# Varying a nanobody against the UPF0250 protein DD827_04520

The target is the UPF0250 protein DD827_04520 from Gammaproteobacteria: MTEETENCEEDTLFEFPCEFPIKVMGADQEKLSEVLREALQQHSPECVDREFTLRPSSKGRFVGITVTITATSKPQLDAIYQALSDSKEVLVAL

The starting nanobody, numbered sequentially rather than by an antibody scheme, is: QVQLVESGGGLVQAGGTLKLSCAASGSGSVFVDMAWYRQAPGKQRELVASILGLGVIEYADSVKGRFTISKDNAENTLYLRMNSLKPEDTAVYYCKAEVYDLDDFYDYWGQGTQVTVSS

The two are predicted to dock like this:
């Protein structure tokens, strides 16, 4: 078992653990960031301090945020996306 | 790649009605803002109507009460129903979409459809 690699191919028979980019879009950058952090705190706490990459829409009306986490299972990802889906601040989660 | 194709333009008498369509294509794309713009000869392109990702609809003052923007999400098609048309509505009408794709926002424009309103 290779504990230093986070590639989904080598140490699991399936896709985990792997580096997974979570991408969200919303209208309020601060609230969107807060929702994303809370979802990570709840479901991927080891990644809660990961850097967010922010991209504003052309008129600044929307912002996209990307964070890459080390995903450990499909239920973990499902829980994160459910939390994001439940928030009015998240208009799109990819 | 996103493509926008407008249709429904033409010649109509003042007081008439036209319905413009903008068919949007592009798998995996999220359309966060869609709008109709128009450009009359010798004038700058101006916003006519928009639908924002939150469902908020905005109209230019000159068309309020006469034009209706709508979107068919299943067919990914934007519409503009234009009632009570006036000669000053004569212009090339453009469909615009802002798309959230990959990890950034991109703007796409259609080629335009001519609307001519005669008195």
């Amino acid at each position: 078992m290779t504990e230093e690699t986070e590639n989904c191919e080598e140490d699991t028979l399936f896709e985990f653990p792997c580096e997974f980019p979570i991408k969200v879009m919303g209208a309020d950058q601060e609230k969107l960031s807060e929702v994303l952090r809370e979802a990570l705190q709840q479901h991927s706490p080891e990644c809660v301090d990961r850097e967010f990459t922010l991209r504003p829409s052309s008129k600044g009306r929307f912002v996209g945020i990307t964070v890459t986490i080390t995903a450990t299972s499909k239920p973990q990802l499902d829980a994160i996306y459910q939390a994001l889906s439940d928030s009015k601040e998240v208009l799109v989660a990819l | 790649q996103v493509q926008l194709v407008e249709s429904g333009g033409g010649l109509v008498q003042a007081g008439g009605t036209l319905k413009l369509s903008c068919a949007a294509s592009g798998s995996g794309s999220v359309f966060v803002d869609m709008a109709w713009y128009r450009q009359a000869p010798g004038k700058q392109r101006e916003l006519v109507a928009s639908i924002l990702g939150l469902g908020v609809i905005e109209y230019a003052d000159s068309v309020k009460g006469r034009f209706t923007i709508s979107k068919d999400n299943a067919e990914n098609t934007l519409y503009l129903r234009m009632n009570s048309l006036k000669p000053e509505d004569t212009a090339v009408y453009y469909c615009k979409a802002e798309v959230y794709d990959l990890d950034d926002f991109y703007d796409y424009w259609g080629q335009g459809t001519q609307v001519t309103v005669s008195s």

Every structure and every effect on binding here is a computer prediction, not a measurement.

## The CDR1 and CDR3 loops

The first design swaps D to R at position 33 in the binder's CDR1 and Y to K at position 100 in CDR3, and is predicted to destabilize the complex. The pair adds positive charge and removes an aromatic ring. Neither this design nor the start can be placed reliably on the target, so contacts cannot explain the result. The start remains the running best, and each design builds on it until one does better.

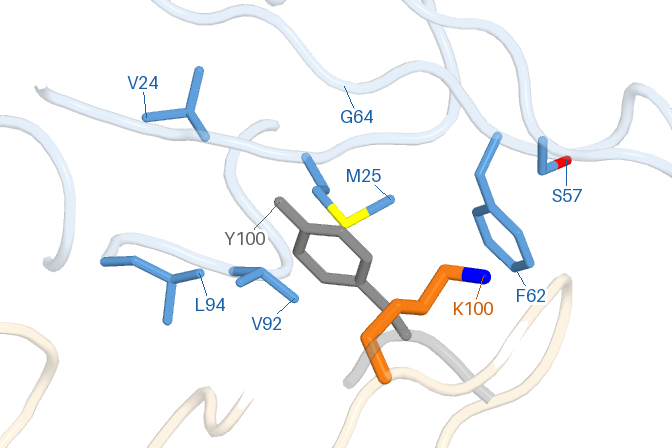
Y to K at position 100, with the old side chain in gray, the new one in orange and target residues, including V24, M25 and L94, in blue. Only one of the repeated predictions is pictured each time, with dashes for its possible hydrogen bonds; some don't hold up in repeat predictions, and the text doesn't count them.

Swapping E to R at position 98 is predicted to be harmful. This reverses a charge in CDR3, but the binder's placement is too uncertain to name a partner for either side chain.

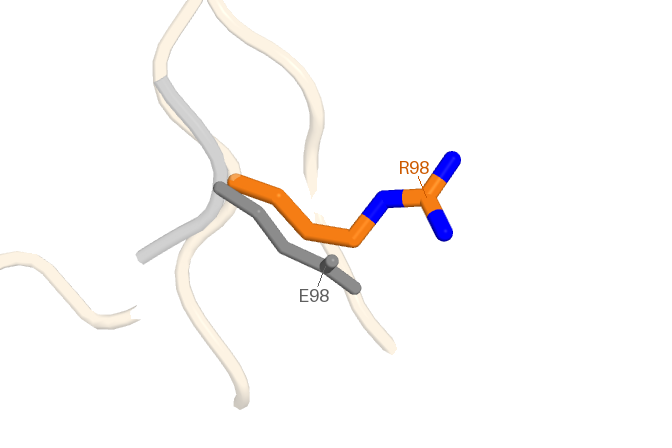
E to R at position 98, with the old binder overlaid on the new pose and no target residue near enough to draw.

V to G at position 30 is predicted to destabilize the complex. CDR1 loses a small hydrophobic side chain and probably gains flexibility, while the binding arrangement stays unresolved.

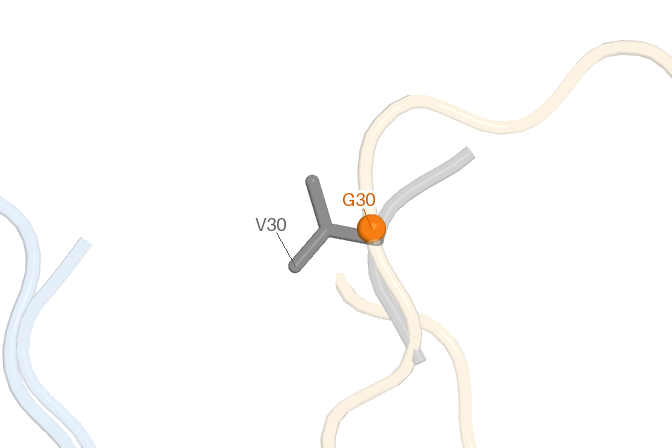
V to G at position 30, with the old binder laid over the new pose and no target residue within drawing range.

In CDR3, F to R at position 105 is predicted to do harm. A flat, nonpolar ring gives way to a flexible, charged chain, with no dependable contacts to interpret.

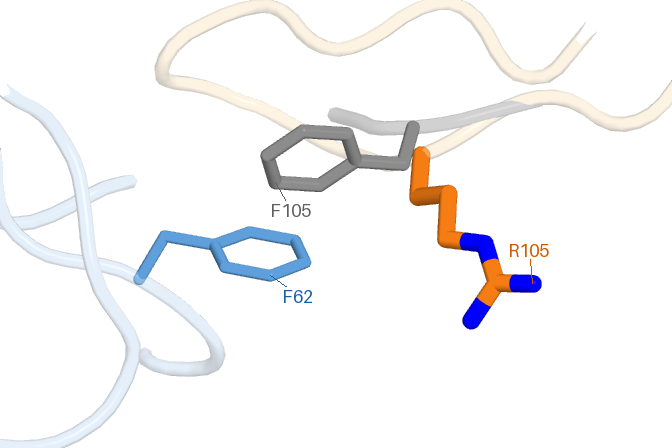
F to R at position 105 near target F62, with the old binder overlaid on the new pose.

The design with Y to H at position 100 is predicted to form a less stable complex. Histidine keeps an aromatic ring, though a smaller and more polar one, and where it sits is unclear.

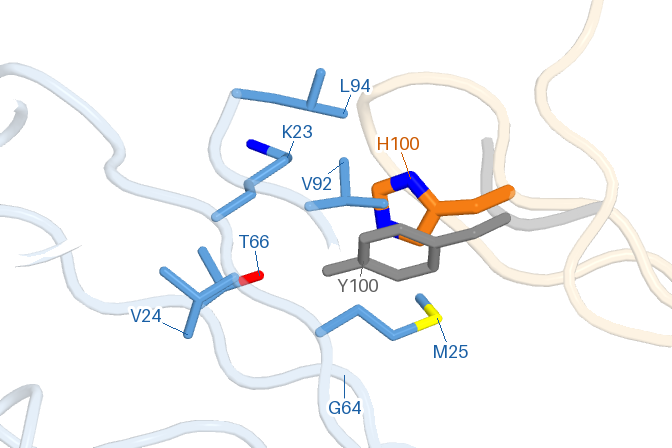
Y to H at position 100, with target residues including V24, M25 and L94.

For D to Y at position 104, the predicted effect is harmful. A short acid in CDR3 becomes a bulky aromatic, and the binder still has no well-defined position.

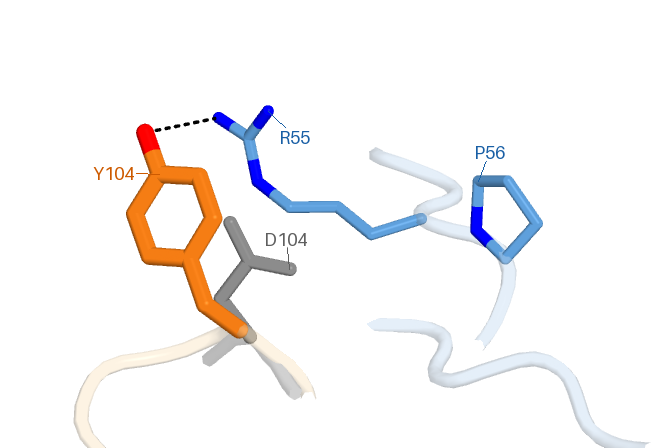
D to Y at position 104, beside target R55 and P56.

F to M at position 105 is predicted to destabilize the complex. Methionine stays hydrophobic but gives up the ring. The modelled complex is too doubtful to show why that might matter.

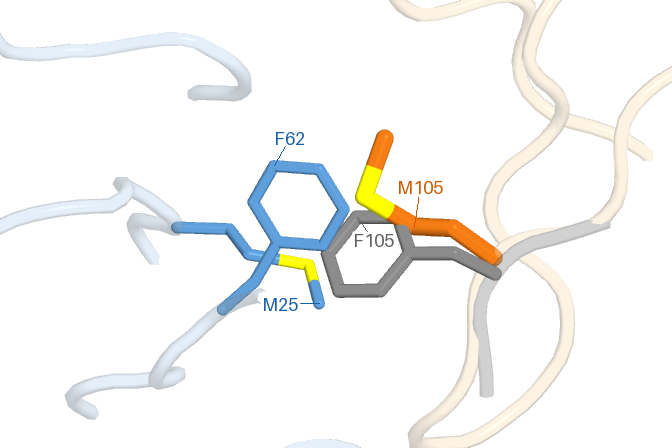
F to M at position 105 near target M25 and F62, with the old binder superimposed on the new pose.

Changing Y to L at position 100 is predicted to be harmful. Leucine offers nonpolar bulk without tyrosine's ring or hydroxyl, and its contacts cannot be assigned.

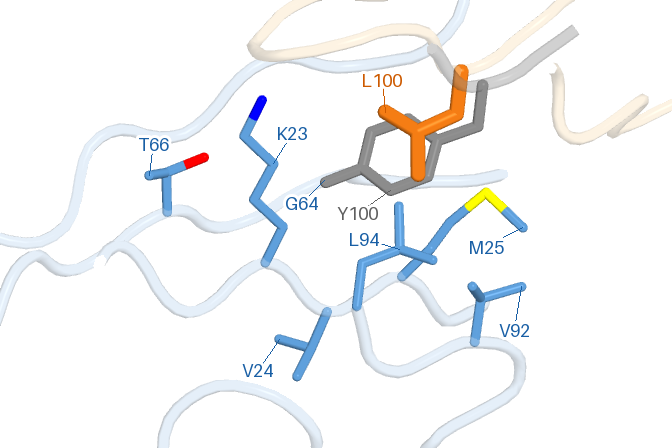
Y to L at position 100, with target residues including M25, V92 and L94.

Back in CDR1, V to L at position 30 is predicted to destabilize the complex. Both a larger and a smaller residue now trail valine, though no trustworthy structure shows why.

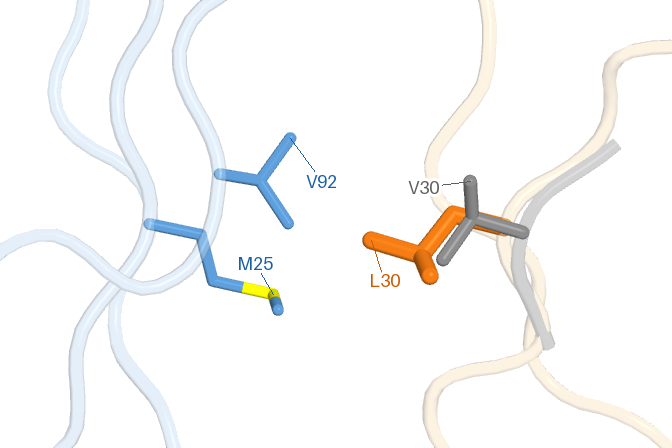
V to L at position 30 near target M25 and V92, with the old binder overlaid on the new pose.

Y to N at position 100 is predicted to be a harmful swap. Asparagine can form hydrogen bonds but has much less reach and surface than tyrosine. The binder's placement remains uncertain.

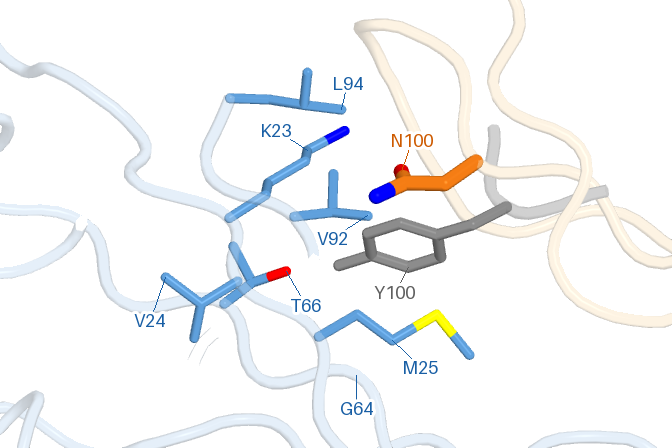
Y to N at position 100, with target residues including V24, G64 and T66.

L to G at position 102 is predicted to stabilize the complex greatly, and this design becomes the running best. The binder now has a well-defined position, with the backbone of its G102 hydrogen-bonded to T66 on a target strand. Glycine has no side chain and allows unusual backbone angles, so it may let CDR3 settle where leucine would crowd it. That is an inference, since there is no reliable view of the leucine for comparison.

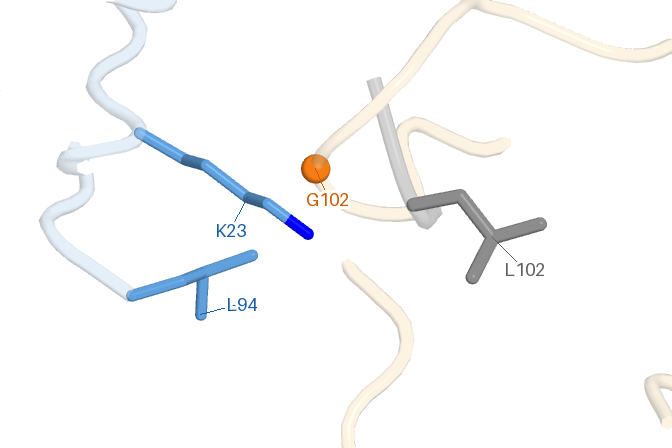
L to G at position 102, near target K23 and L94.

## Around the target's M25

With G102 carried forward, Y to Q at position 100 is predicted to be very harmful. In the running best, the binder's Y100 hydrogen-bonds to the backbone of target V24 and nestles against target V24, M25, G64 and L94. With glutamine, the binder can no longer be placed reliably. Tyrosine probably acts as an anchor, combining a broad ring for this largely nonpolar patch with a well-placed hydrogen bond.

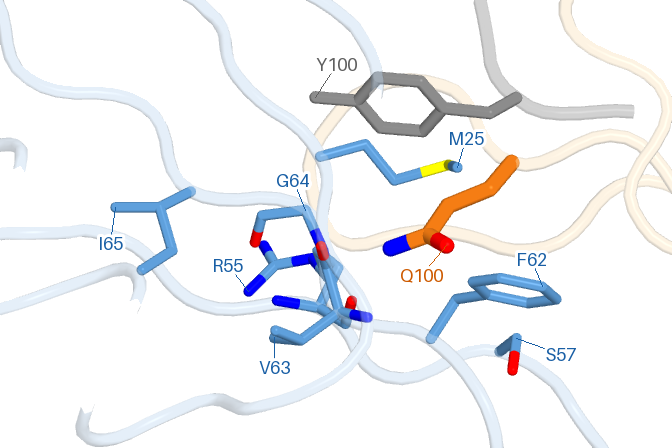
Y to Q at position 100, with the variant laid onto the earlier design's pose near target residues including M25, F62 and G64.

In CDR2, G to M at position 53 is predicted to be helpful, giving a new running best. The glycine only grazes target F62, whereas methionine reaches target M25 and rests against it. A flexible hydrophobic side chain plausibly covers nonpolar surface that glycine leaves open.

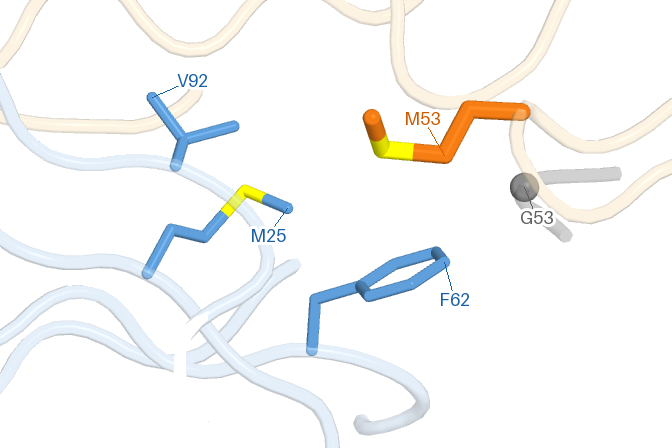
G to M at position 53 near target M25, F62 and V92, with the old binder overlaid on the new pose.

Made alongside M53 and G102, F to M at position 105 is predicted to destabilize the complex. The binder's F105 lies across target M25, R55, P56, S57, F62 and V63, and methionine keeps only M25, P56 and S57. Binder Y100 also loses its hydrogen bond to target V24, and binder D104 no longer leans on target R55.

There are gains too: binder D33 forms a salt bridge with target K59, and binder L52 and M53 meet target F62 and L91, respectively. They apparently fall short of replacing the ring, which may also brace the rest of CDR3. F105 stays.

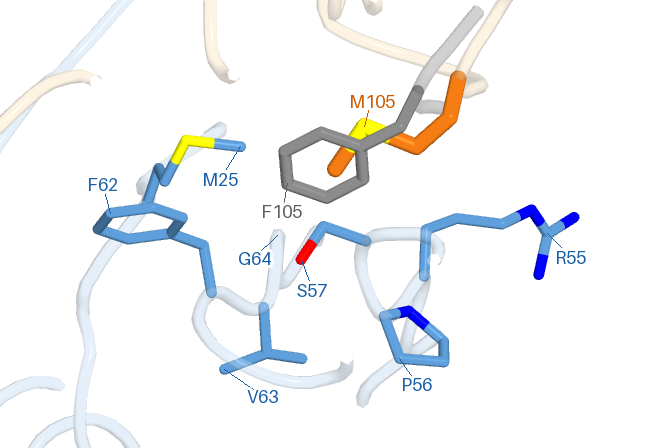
F to M at position 105, with target residues including M25, R55, P56, S57 and F62.

## The target's S57 to F62 loop and nearby strands

The next design pairs L to E at position 52 with D to E at position 101. It is predicted to stabilize the complex, and both swaps join the running best. Binder L52 lies against target R61, and glutamate keeps that contact while adding a salt bridge. At binder position 101, either acid only skims target L94.

Elsewhere, target K59 gains salt bridges with binder D33 and E58 and a hydrogen bond with binder S50, while binder D103 loses its salt bridge to target K23. A better charge match to the target's basic loop is a reasonable explanation, but neither swap is tested alone, so the credit belongs to the pair.

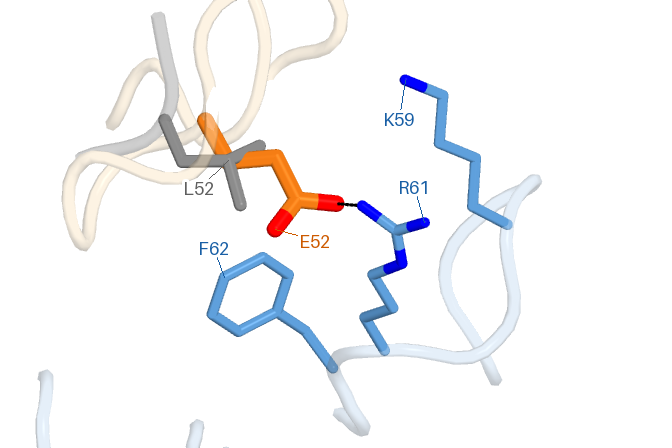
L to E at position 52, beside target K59, R61 and F62.

Together, E to H at position 98 and D to Y at position 104 are predicted to destabilize the complex severely. Binder E98 sits against target S57 and S58, hydrogen-bonding to both the backbone and side chain of S58. Histidine keeps those bonds but loses touch with S57. At position 104, tyrosine stays against target R55 but trades aspartate's salt bridge for a hydrogen bond.

Binder M53 picks up target F62, while the bond from binder G102 to target T66 disappears. CDR3 may be shifting as a whole, though the blame cannot be divided between the swaps. Neither is kept.

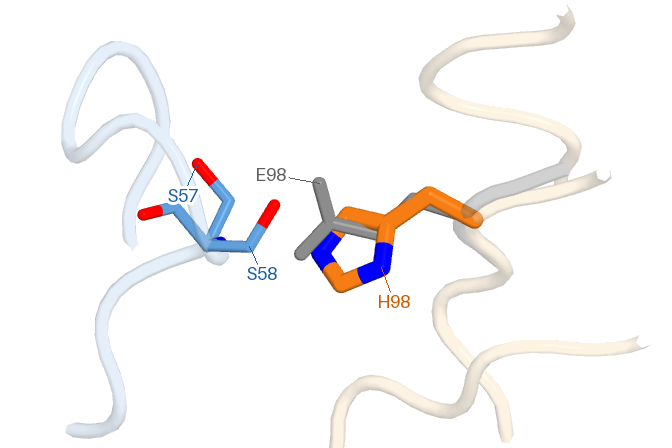
E to H at position 98, beside target S57 and S58.

Y to A at position 100 is predicted to be highly damaging. In this running best, the tyrosine contacts target V24, M25, G64, V92 and L94 and bonds to the V24 backbone. Alanine makes no consistent contact, and binder G102 again loses its bond to target T66. This supports the idea that tyrosine both fills its own site and steadies the neighboring loop, so Y100 stays.

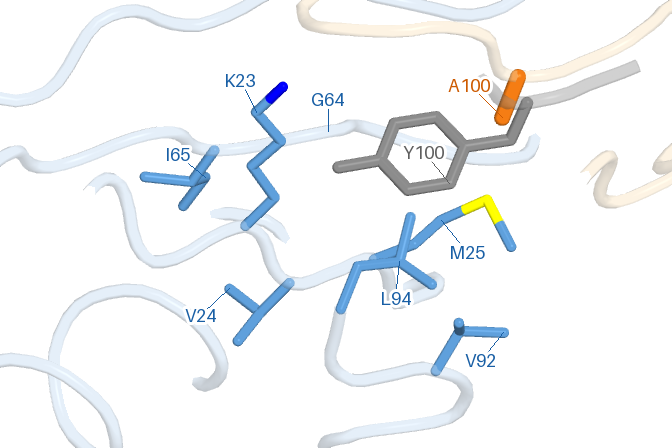
Y to A at position 100, with target residues including V24, M25, V92 and L94.

Combining E to K at position 58 with G to F at position 102 is predicted to be harmful. The binder's E58 forms salt bridges with target K59 and R61, while lysine, which those residues should repel, finds no lasting partner. At position 102, the backbone hydrogen bond moves from target T66 to target K23. Lost charge pairing, added bulk in CDR3 or both could be responsible, and the running best is unchanged.

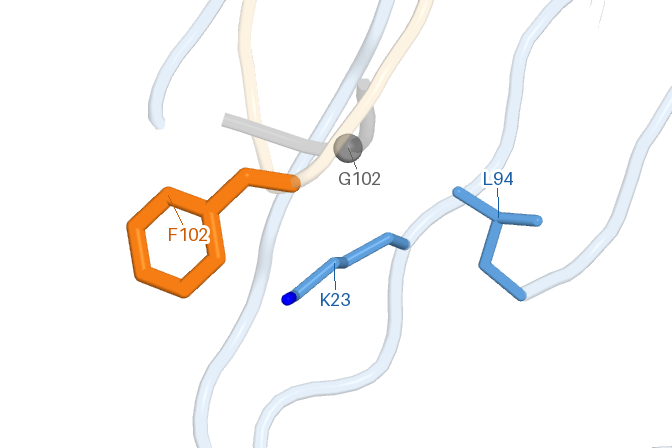
G to F at position 102, near target K23 and L94.

E to S at position 98 is predicted to destabilize the complex sharply. Serine only brushes target S58, giving up glutamate's hydrogen bonds there and its contact with target S57. Binder M53 gains target F62, but binder G102 loses its bond to target T66. Serine is probably too short. Since the longer arginine also fares poorly in the starting binder, glutamate's shape or charge likely matters as well.

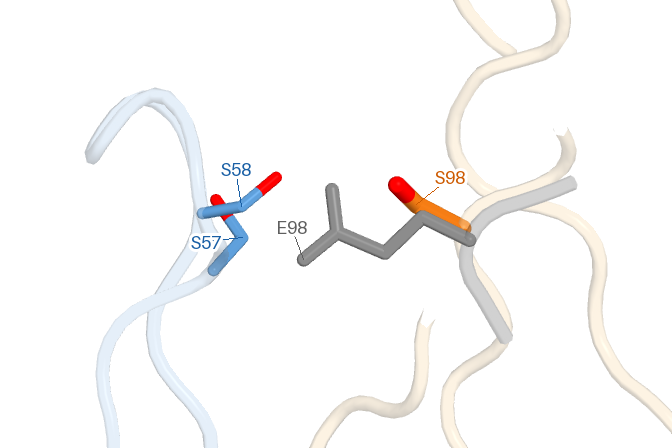
E to S at position 98, beside target S57 and S58.

## The whole interface

The best design overall carries L to E at position 52, G to M at position 53, D to E at position 101 and L to G at position 102. It is predicted to form a far more stable complex than the start, with a confidently modelled interface.

Its sequence is: QVQLVESGGGLVQAGGTLKLSCAASGSGSVFVDMAWYRQAPGKQRELVASIEMLGVIEYADSVKGRFTISKDNAENTLYLRMNSLKPEDTAVYYCKAEVYEGDDFYDYWGQGTQVTVSS

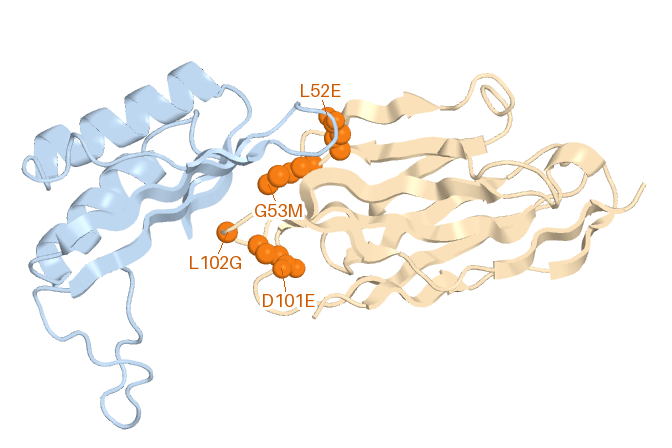
The final complex, with the target in pale blue, the binder in pale orange and the side chains that differ from the start as orange spheres.

The predictions favor a binder anchored by CDR3. They prefer tyrosine at position 100, against target V24 and M25, to every replacement tried, and glutamate at 98, where it reaches target S57 and S58. Glycine at 102 brings the largest predicted gain, with its backbone bonded to target T66. Phenylalanine at 105 spans the surface between target M25, R55 and F62, and aspartate at 104 pairs with target R55.

Around that core, the modelled interface matches nonpolar residues with nonpolar surface and acids with bases. Methionine is favored at binder position 53, against target M25, and valine at 30, against target V92. Binder V32 and L54 add hydrophobic contacts but are never varied. Binder D33, E52 and E58 face target K59 and R61, although each is changed only as part of a pair of swaps.

The predictions argue against bulk at position 102, against replacing the aromatic residues at 100 and 105 or the acids at 98 and 104, and, more tentatively, against positive charge opposite the target's K59 and R61.